# Modifying a minibinder against an ACT domain-containing protein

The target is an ACT domain-containing protein, possibly a single domain of it. Its site consists of a helix, a neighboring strand and the adjoining loops.

Target sequence: MERRFYLVDAQVLPEVFLKVVRAKELLASGEARSISAATRSVDLSRSAFYKYKDCIFDSENGREVITVMATLRDETGALQSLLAGISAAGASIVTINQSTPENGAALVAVTIRTDTMQMTPEELTEKLSRQRMVVGVHCGYNL

Starting binder: GPEIKDSKELIEKIKRDHGPETVDLQMVFDPDGPPGSFLVTAILRFKDGSEKKLRYSARLTDEALIFRKVN

Structure prediction before any mutation:
Amino acid sequence: MERRFYLVDAQVLPEVFLKVVRAKELLASGEARSISAATRSVDLSRSAFYKYKDCIFDSENGREVITVMATLRDETGALQSLLAGISAAGASIVTINQSTPENGAALVAVTIRTDTMQMTPEELTEKLSRQRMVVGVHCGYNL
Amino acid sequence: GPEIKDSKELIEKIKRDHGPETVDLQMVFDPDGPPGSFLVTAILRFKDGSEKKLRYSARLTDEALIFRKVN
């Protein structure tokens, strides 16, 4: 099923969703140093946090932005293939930063917005890692 | 200007044109226009600590990432 998002006034949201947003804020600010600490602080179960963390976002803090860090073989088509995979996932590219290849490999950082993305960041990295020219890939949350 | 149809080819051309004095090359893509279109800044750093910036437009297609030199 494709992911579809709506804009909703926070006043009508169930409290569990507001707690998820608050826990994410505590993690992003460093006020909480672990998911366990963040979820305890807002009286939220870890299972509920994991269930909803990629489903609800605070629109006032802007769209969730993550960085896909990839190591690519220094081969024709490697960057194009990576970007095509990201675009096919429905992500919006904010910026790309590529360093010169060294020892047959190039480091690429792709900053993306995930609000329209059709899969989780974990699913995206797994799919990208299957590309022949991808030596390694991971992504981080910039919450 | 002439089109270059891959980022590896572009990087190799830049290295040829600017020679061994280049110690680092960084490519920064910023969205420009419709989805898949970018303004690209190639930042060349040299042994003497100086920098040079080259500008390209890039367009992502199903088959290629196509670059064209701009000013």

At the start, binder L25, M27 and F29 form backbone hydrogen bonds with target T100, Q98 and I96, respectively. Binder F38 rests against the same target strand, while binder L60 and L65 meet the target helix. All structures and binding outcomes here are computed, not measured.

## Step 1: S to K at position 7, M to S at position 27

This pair is likely a major setback. In the starting binder, helix residue S7 contacts target L79, and M27 in the first strand pairs with target Q98. The variant cannot be placed reliably, so its contacts are unknown. Lysine may crowd the interface, or serine may weaken the strand, but neither change is tested alone. The starting design remains the current lead.

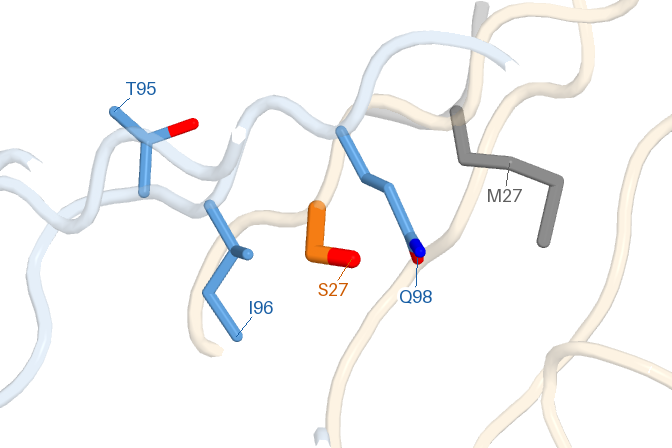
M to S at position 27, overlaid on the earlier pose, with the old side chain gray, the new one orange and target T95, I96 and Q98 blue. In every panel, a dashed line is a polar contact in that particular model; a bond that most other predictions lack is treated as absent in the text.

## Step 2: L to E at position 25

Bearing this substitution, the binder is predicted to bind with about the same strength. E25 keeps the first strand's backbone bond to target T100 and adds a side-chain hydrogen bond there, while binder K15 loses its own bond to that threonine. The exchange may cancel out, and L25 stays.

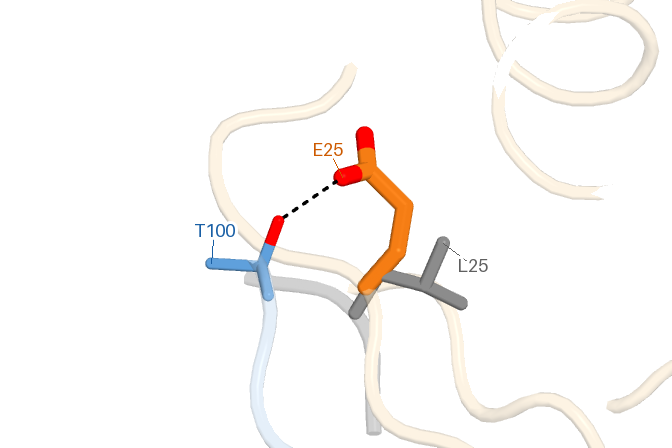
L to E at position 25, beside target T100.

## Step 3: T to N at position 61

Following this change, the complex shows impaired predicted binding. Both residues bond to target Q80 through the backbone of the binder's third strand, so the contacts do not explain the loss. Threonine's greater preference for strands may matter. T61 stays.

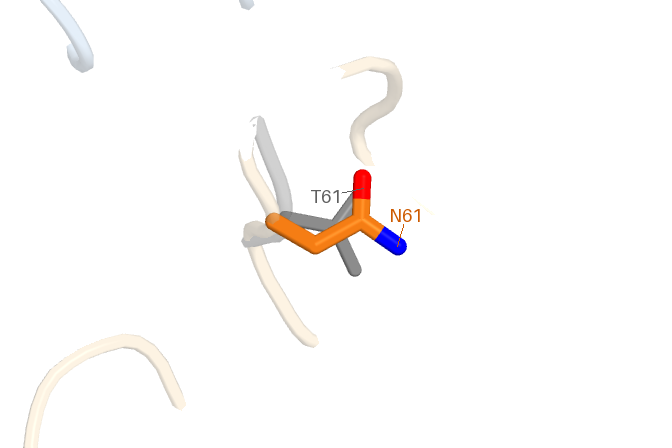
T to N at position 61, with no target residue close enough to draw.

## Step 4: F to W at position 38

This variant is expected to bind the target better. In the binder's second strand, F38 touches target I93 and I96, and the larger tryptophan also reaches target V94.

The binder's first strand rearranges too. V23 replaces L25 as the backbone partner of target T100, and binder T22 settles against that threonine. Binder K15 and Q26 lose their hydrogen bonds to target T100 and N97. Broader hydrophobic coverage, the new strand alignment or both may supply the gain. The W38 variant becomes the current lead.

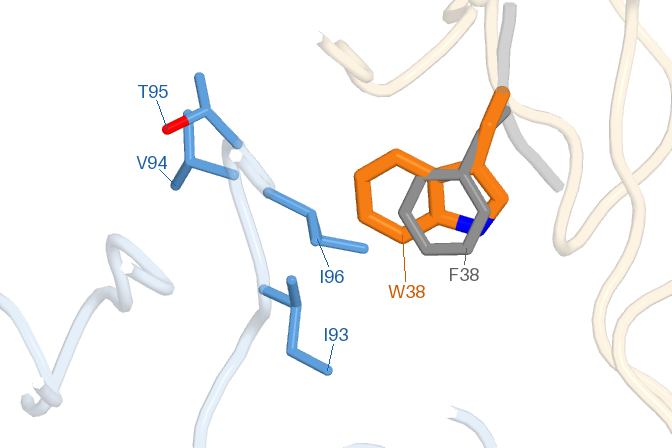
F to W at position 38, with target I93, V94, T95 and I96.

## Step 5: Q to N at position 26, D to P at position 62

Introducing these changes is predicted to leave binding much as it is. Binder Q26 only grazes target I96 and N97, whereas the shorter asparagine hydrogen-bonds to the latter. In a binder loop, P62 turns a faint contact with target Q80 into a backbone hydrogen bond. The added bonds bring no evident benefit, and neither change is kept.

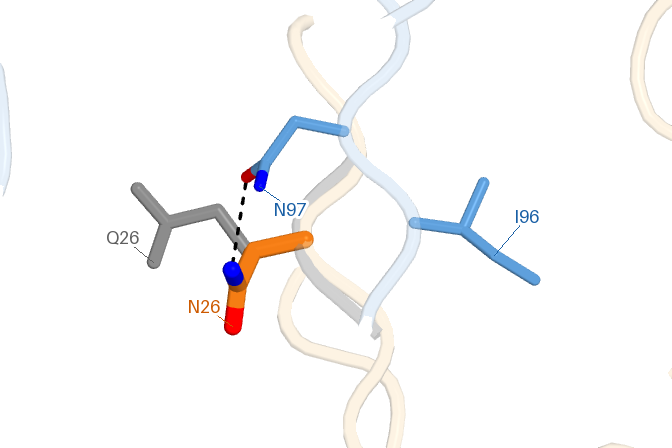
Q to N at position 26 near target I96 and N97, with the old binder overlaid on the new pose.

## Step 6: I to V at position 11, G to L at position 36

Together these are likely an improvement. In the binder helix, I11 sits against target P101, while the smaller valine only brushes target Q98 and P101. Binder loop residue G36 has no stable contact, and leucine just reaches target S87.

Elsewhere, binder S7, L25 and F29 gain packing against target L79, Q98 and V94, respectively. The benefit may therefore come from a snugger overall fit, though it cannot be assigned to either change. Both join the current lead.

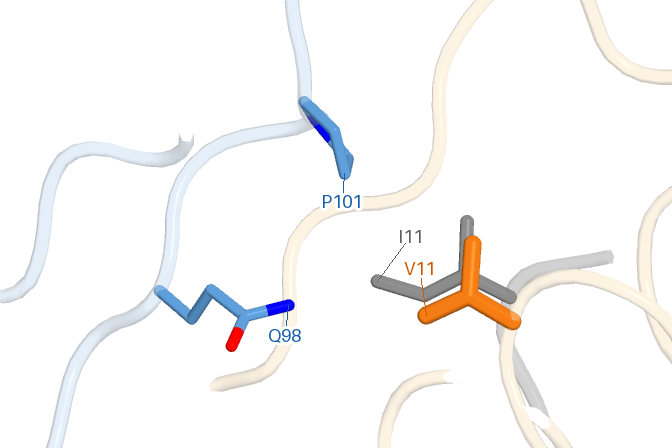
I to V at position 11, with target Q98 and P101.

## Step 7: D to Q at position 6

With glutamine in this loop, the binder's modelled affinity is essentially unchanged. D6 touches target T76 and bonds to the backbone of target G77, whereas Q6 simply rests on that glycine. New contacts may compensate: binder S7 bonds to target Q98, and binder K8 and E9 engage target T76. D6 stays.

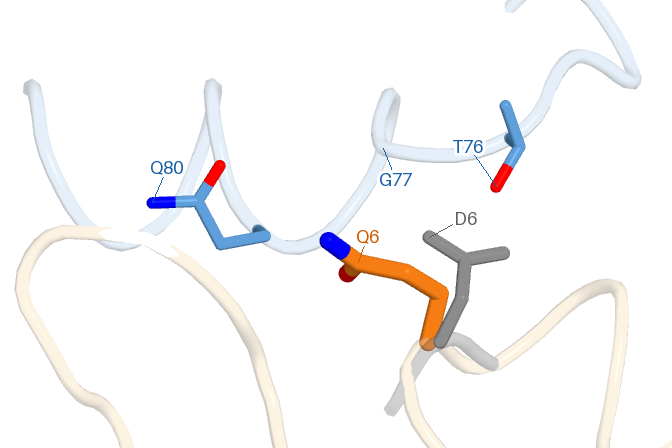
D to Q at position 6, with target T76, G77 and Q80.

## Step 8: F to L at position 29

After this change, the complex shows similar computed binding. Binder F29 now pairs with target V94 and packs against it, and leucine does both, suggesting that the ring is dispensable. Binder W38 loses a hydrogen bond to the backbone of target I93 at no clear cost. F29 stays.

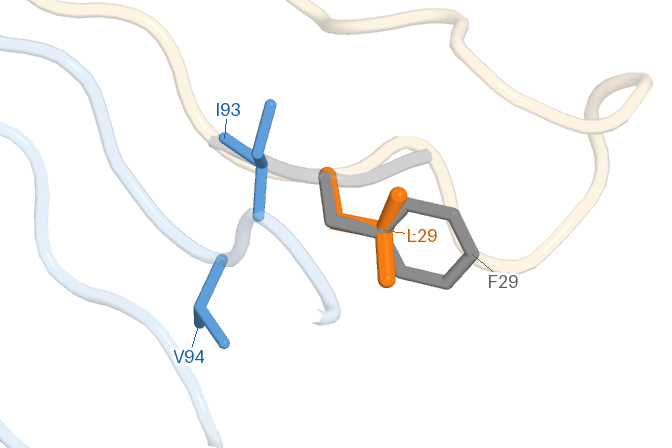
F to L at position 29, with target I93 and V94.

## Step 9: L to Y at position 36, E to D at position 63

This variant is expected to bind about as well as the current lead. Before and after, binder loop positions 36 and 63 merely skim target S87 and Q80, which may explain their tolerance. Binder D62 gains a backbone bond to target Q80. Neither change is carried forward.

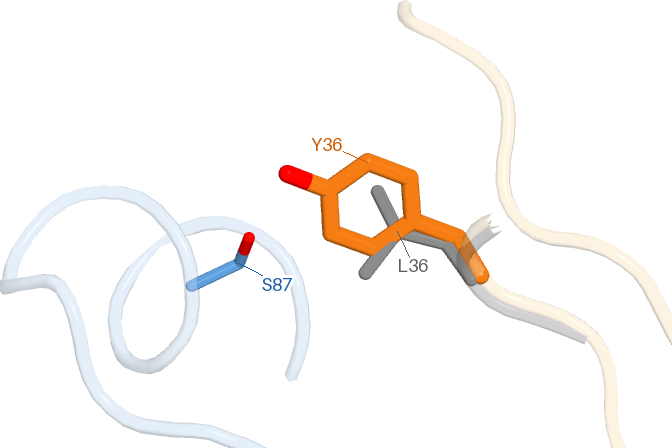
L to Y at position 36, beside target S87.

## Step 10: V to N at position 11, A to Q at position 64

Introducing these amides leaves predicted binding intact. Binder N11, like valine, lightly touches target Q98 and P101, and position 64 in the binder's fourth strand remains at the fringe of target Q80. Binder S7 and L25 lose their packing against target L79 and Q98, so those contacts alone probably do not explain step 6. The current lead stands.

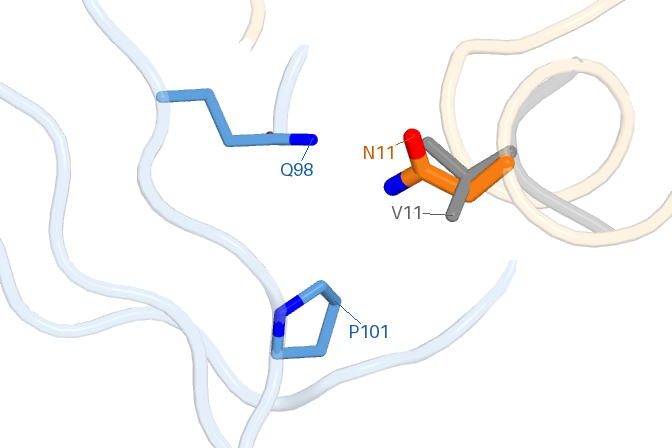
V to N at position 11, with target Q98 and P101.

## Step 11: V to Y at position 23

Tyrosine here is likely a setback. Binder V23 holds target T100 through backbone hydrogen bonds, but Y23 makes no lasting contact and the pose shifts. Binder L25 leaves target Q98 to pair with target T100, as at the start, while binder T22 and D24 lose their hold on that threonine. The bulky ring may be incompatible with the newer alignment. V23 stays.

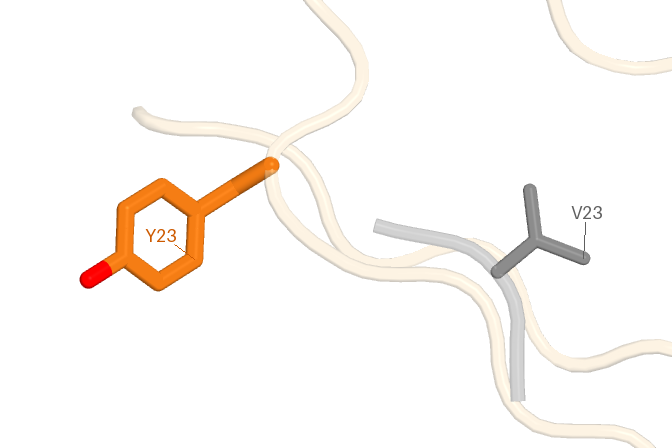
V to Y at position 23, with the old binder overlaid on the new pose and no target residue close enough to draw.

## Step 12: K to F at position 8

Carrying phenylalanine in its helix, the binder has about the same predicted affinity. K8 bonds to the backbone of target D74 and contacts target D74 and E75. The ring gives up that bond but spreads across target D74, Q98, P101 and A106. Binder S7, E9 and T61 also gain hydrogen bonds, yet the trade appears even. K8 stays.

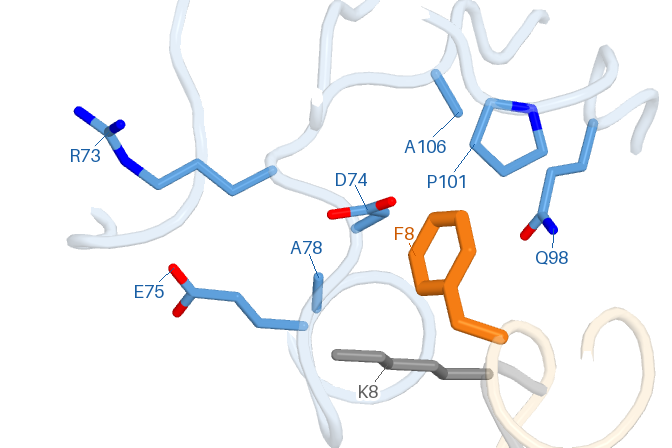
K to F at position 8, with target residues including D74, E75, Q98, P101 and A106.

## Step 13: E to Y at position 63

Following this loop change, modelled binding holds steady. Glutamate and tyrosine both make only glancing contact with target Q80, so neither the charge nor the ring seems to have much to act on. E63 stays.

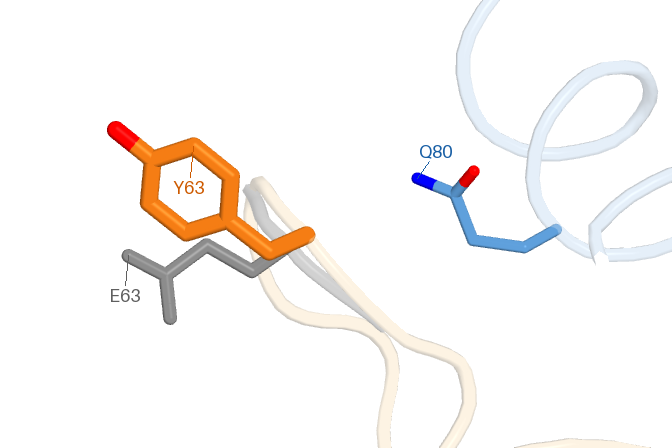
E to Y at position 63, beside target Q80.

## Step 14: L to Y at position 60

This variant is expected to bind worse. From the binder's third strand, L60 packs against Q80 and L83 of the target helix. Tyrosine still touches target Q80 and bonds to its backbone, but loses target L83. Binder S7 and L65 also lose packing, and binder W38 loses its bond to target I93. The larger, more polar side chain probably fits this hydrophobic patch poorly. L60 stays.

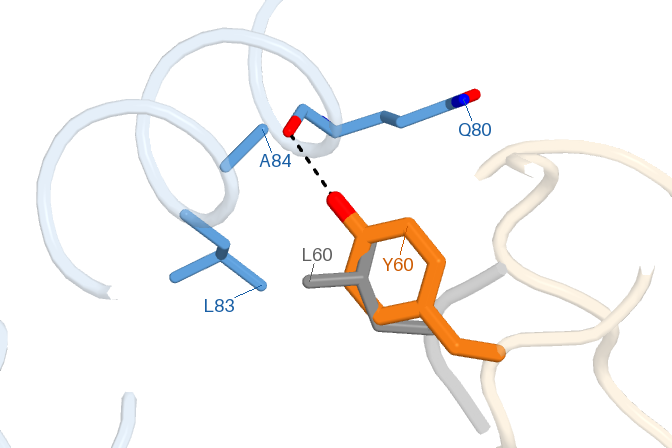
L to Y at position 60, with target Q80, L83 and A84.

## Step 15: T to S at position 22

Introducing serine is predicted to leave binding about the same. Both residues lie against target T100 from the binder's first strand, suggesting that the extra methyl group of T22 contributes little. The change is not kept.

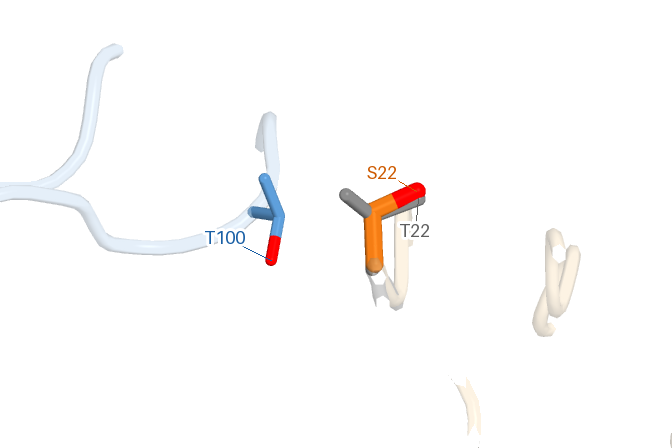
T to S at position 22, beside target T100.

## Step 16: V to A at position 23

Alanine here likely weakens binding. It loses valine's backbone bonds to target T100, and binder T22 and D24 let go as well. Binder L25 and M27 return to their original partners, target T100 and Q98. Since both a smaller and a larger residue undo the alignment, bulk alone is an unlikely explanation. Valine's branched, strand-favoring shape may hold the backbone in place. V23 stays.

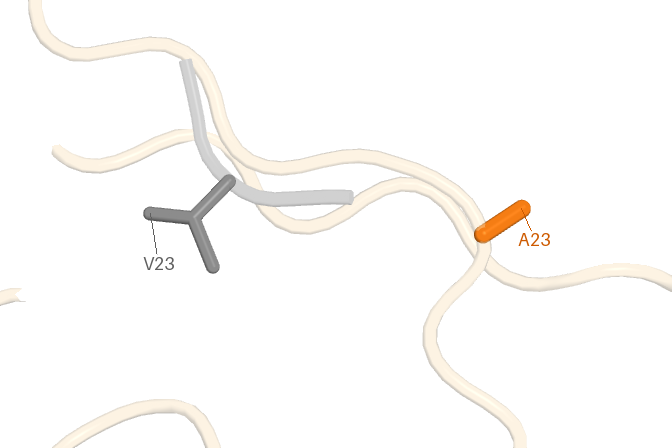
V to A at position 23, with the old binder overlaid on the new pose and no target residue near enough to show.

## The resulting design

The best design comes from step 6 and carries I to V at position 11, G to L at position 36 and F to W at position 38. Its interface is modelled with confidence, and its predicted binding is far better than the starting design's.

Final binder: GPEIKDSKELVEKIKRDHGPETVDLQMVFDPDGPPLSWLVTAILRFKDGSEKKLRYSARLTDEALIFRKVN

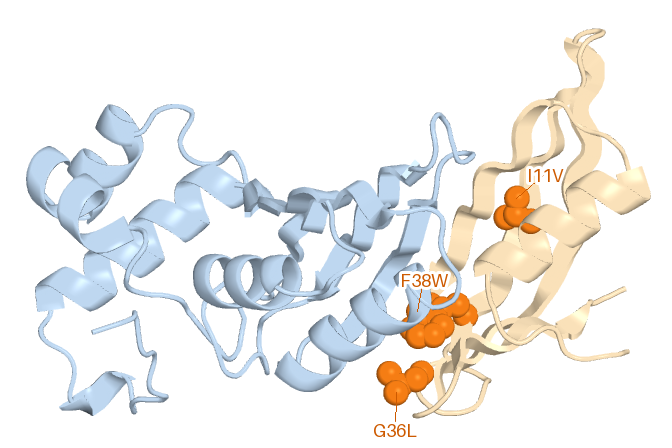
The final complex, with the target pale blue, the binder pale orange and the side chains changed from the start as orange spheres.

## What this target wants from a binder

The predictions favor a paired strand in which binder V23, L25, M27 and F29 meet target T100, Q98, I96 and V94, respectively. Valine suits binder position 23, even though its contacts run through the backbone, while position 29 accepts phenylalanine or leucine.

Beside that strand, they favor hydrophobic packing: tryptophan at binder position 38 over target I93 and I96, and leucine at binder position 60 against target L83, accompanied by the untested binder L65. Binder V11 and L36 help as a pair, while binder positions 6, 8, 22 and 63 tolerate the alternatives tried.

In the binder, the predictions argue against tyrosine or alanine at 23, tyrosine at 60, asparagine at 61, and K7 combined with S27. Extra hydrogen bonds alone bring no clear predicted gain, so strand alignment and hydrophobic fit appear to deserve priority.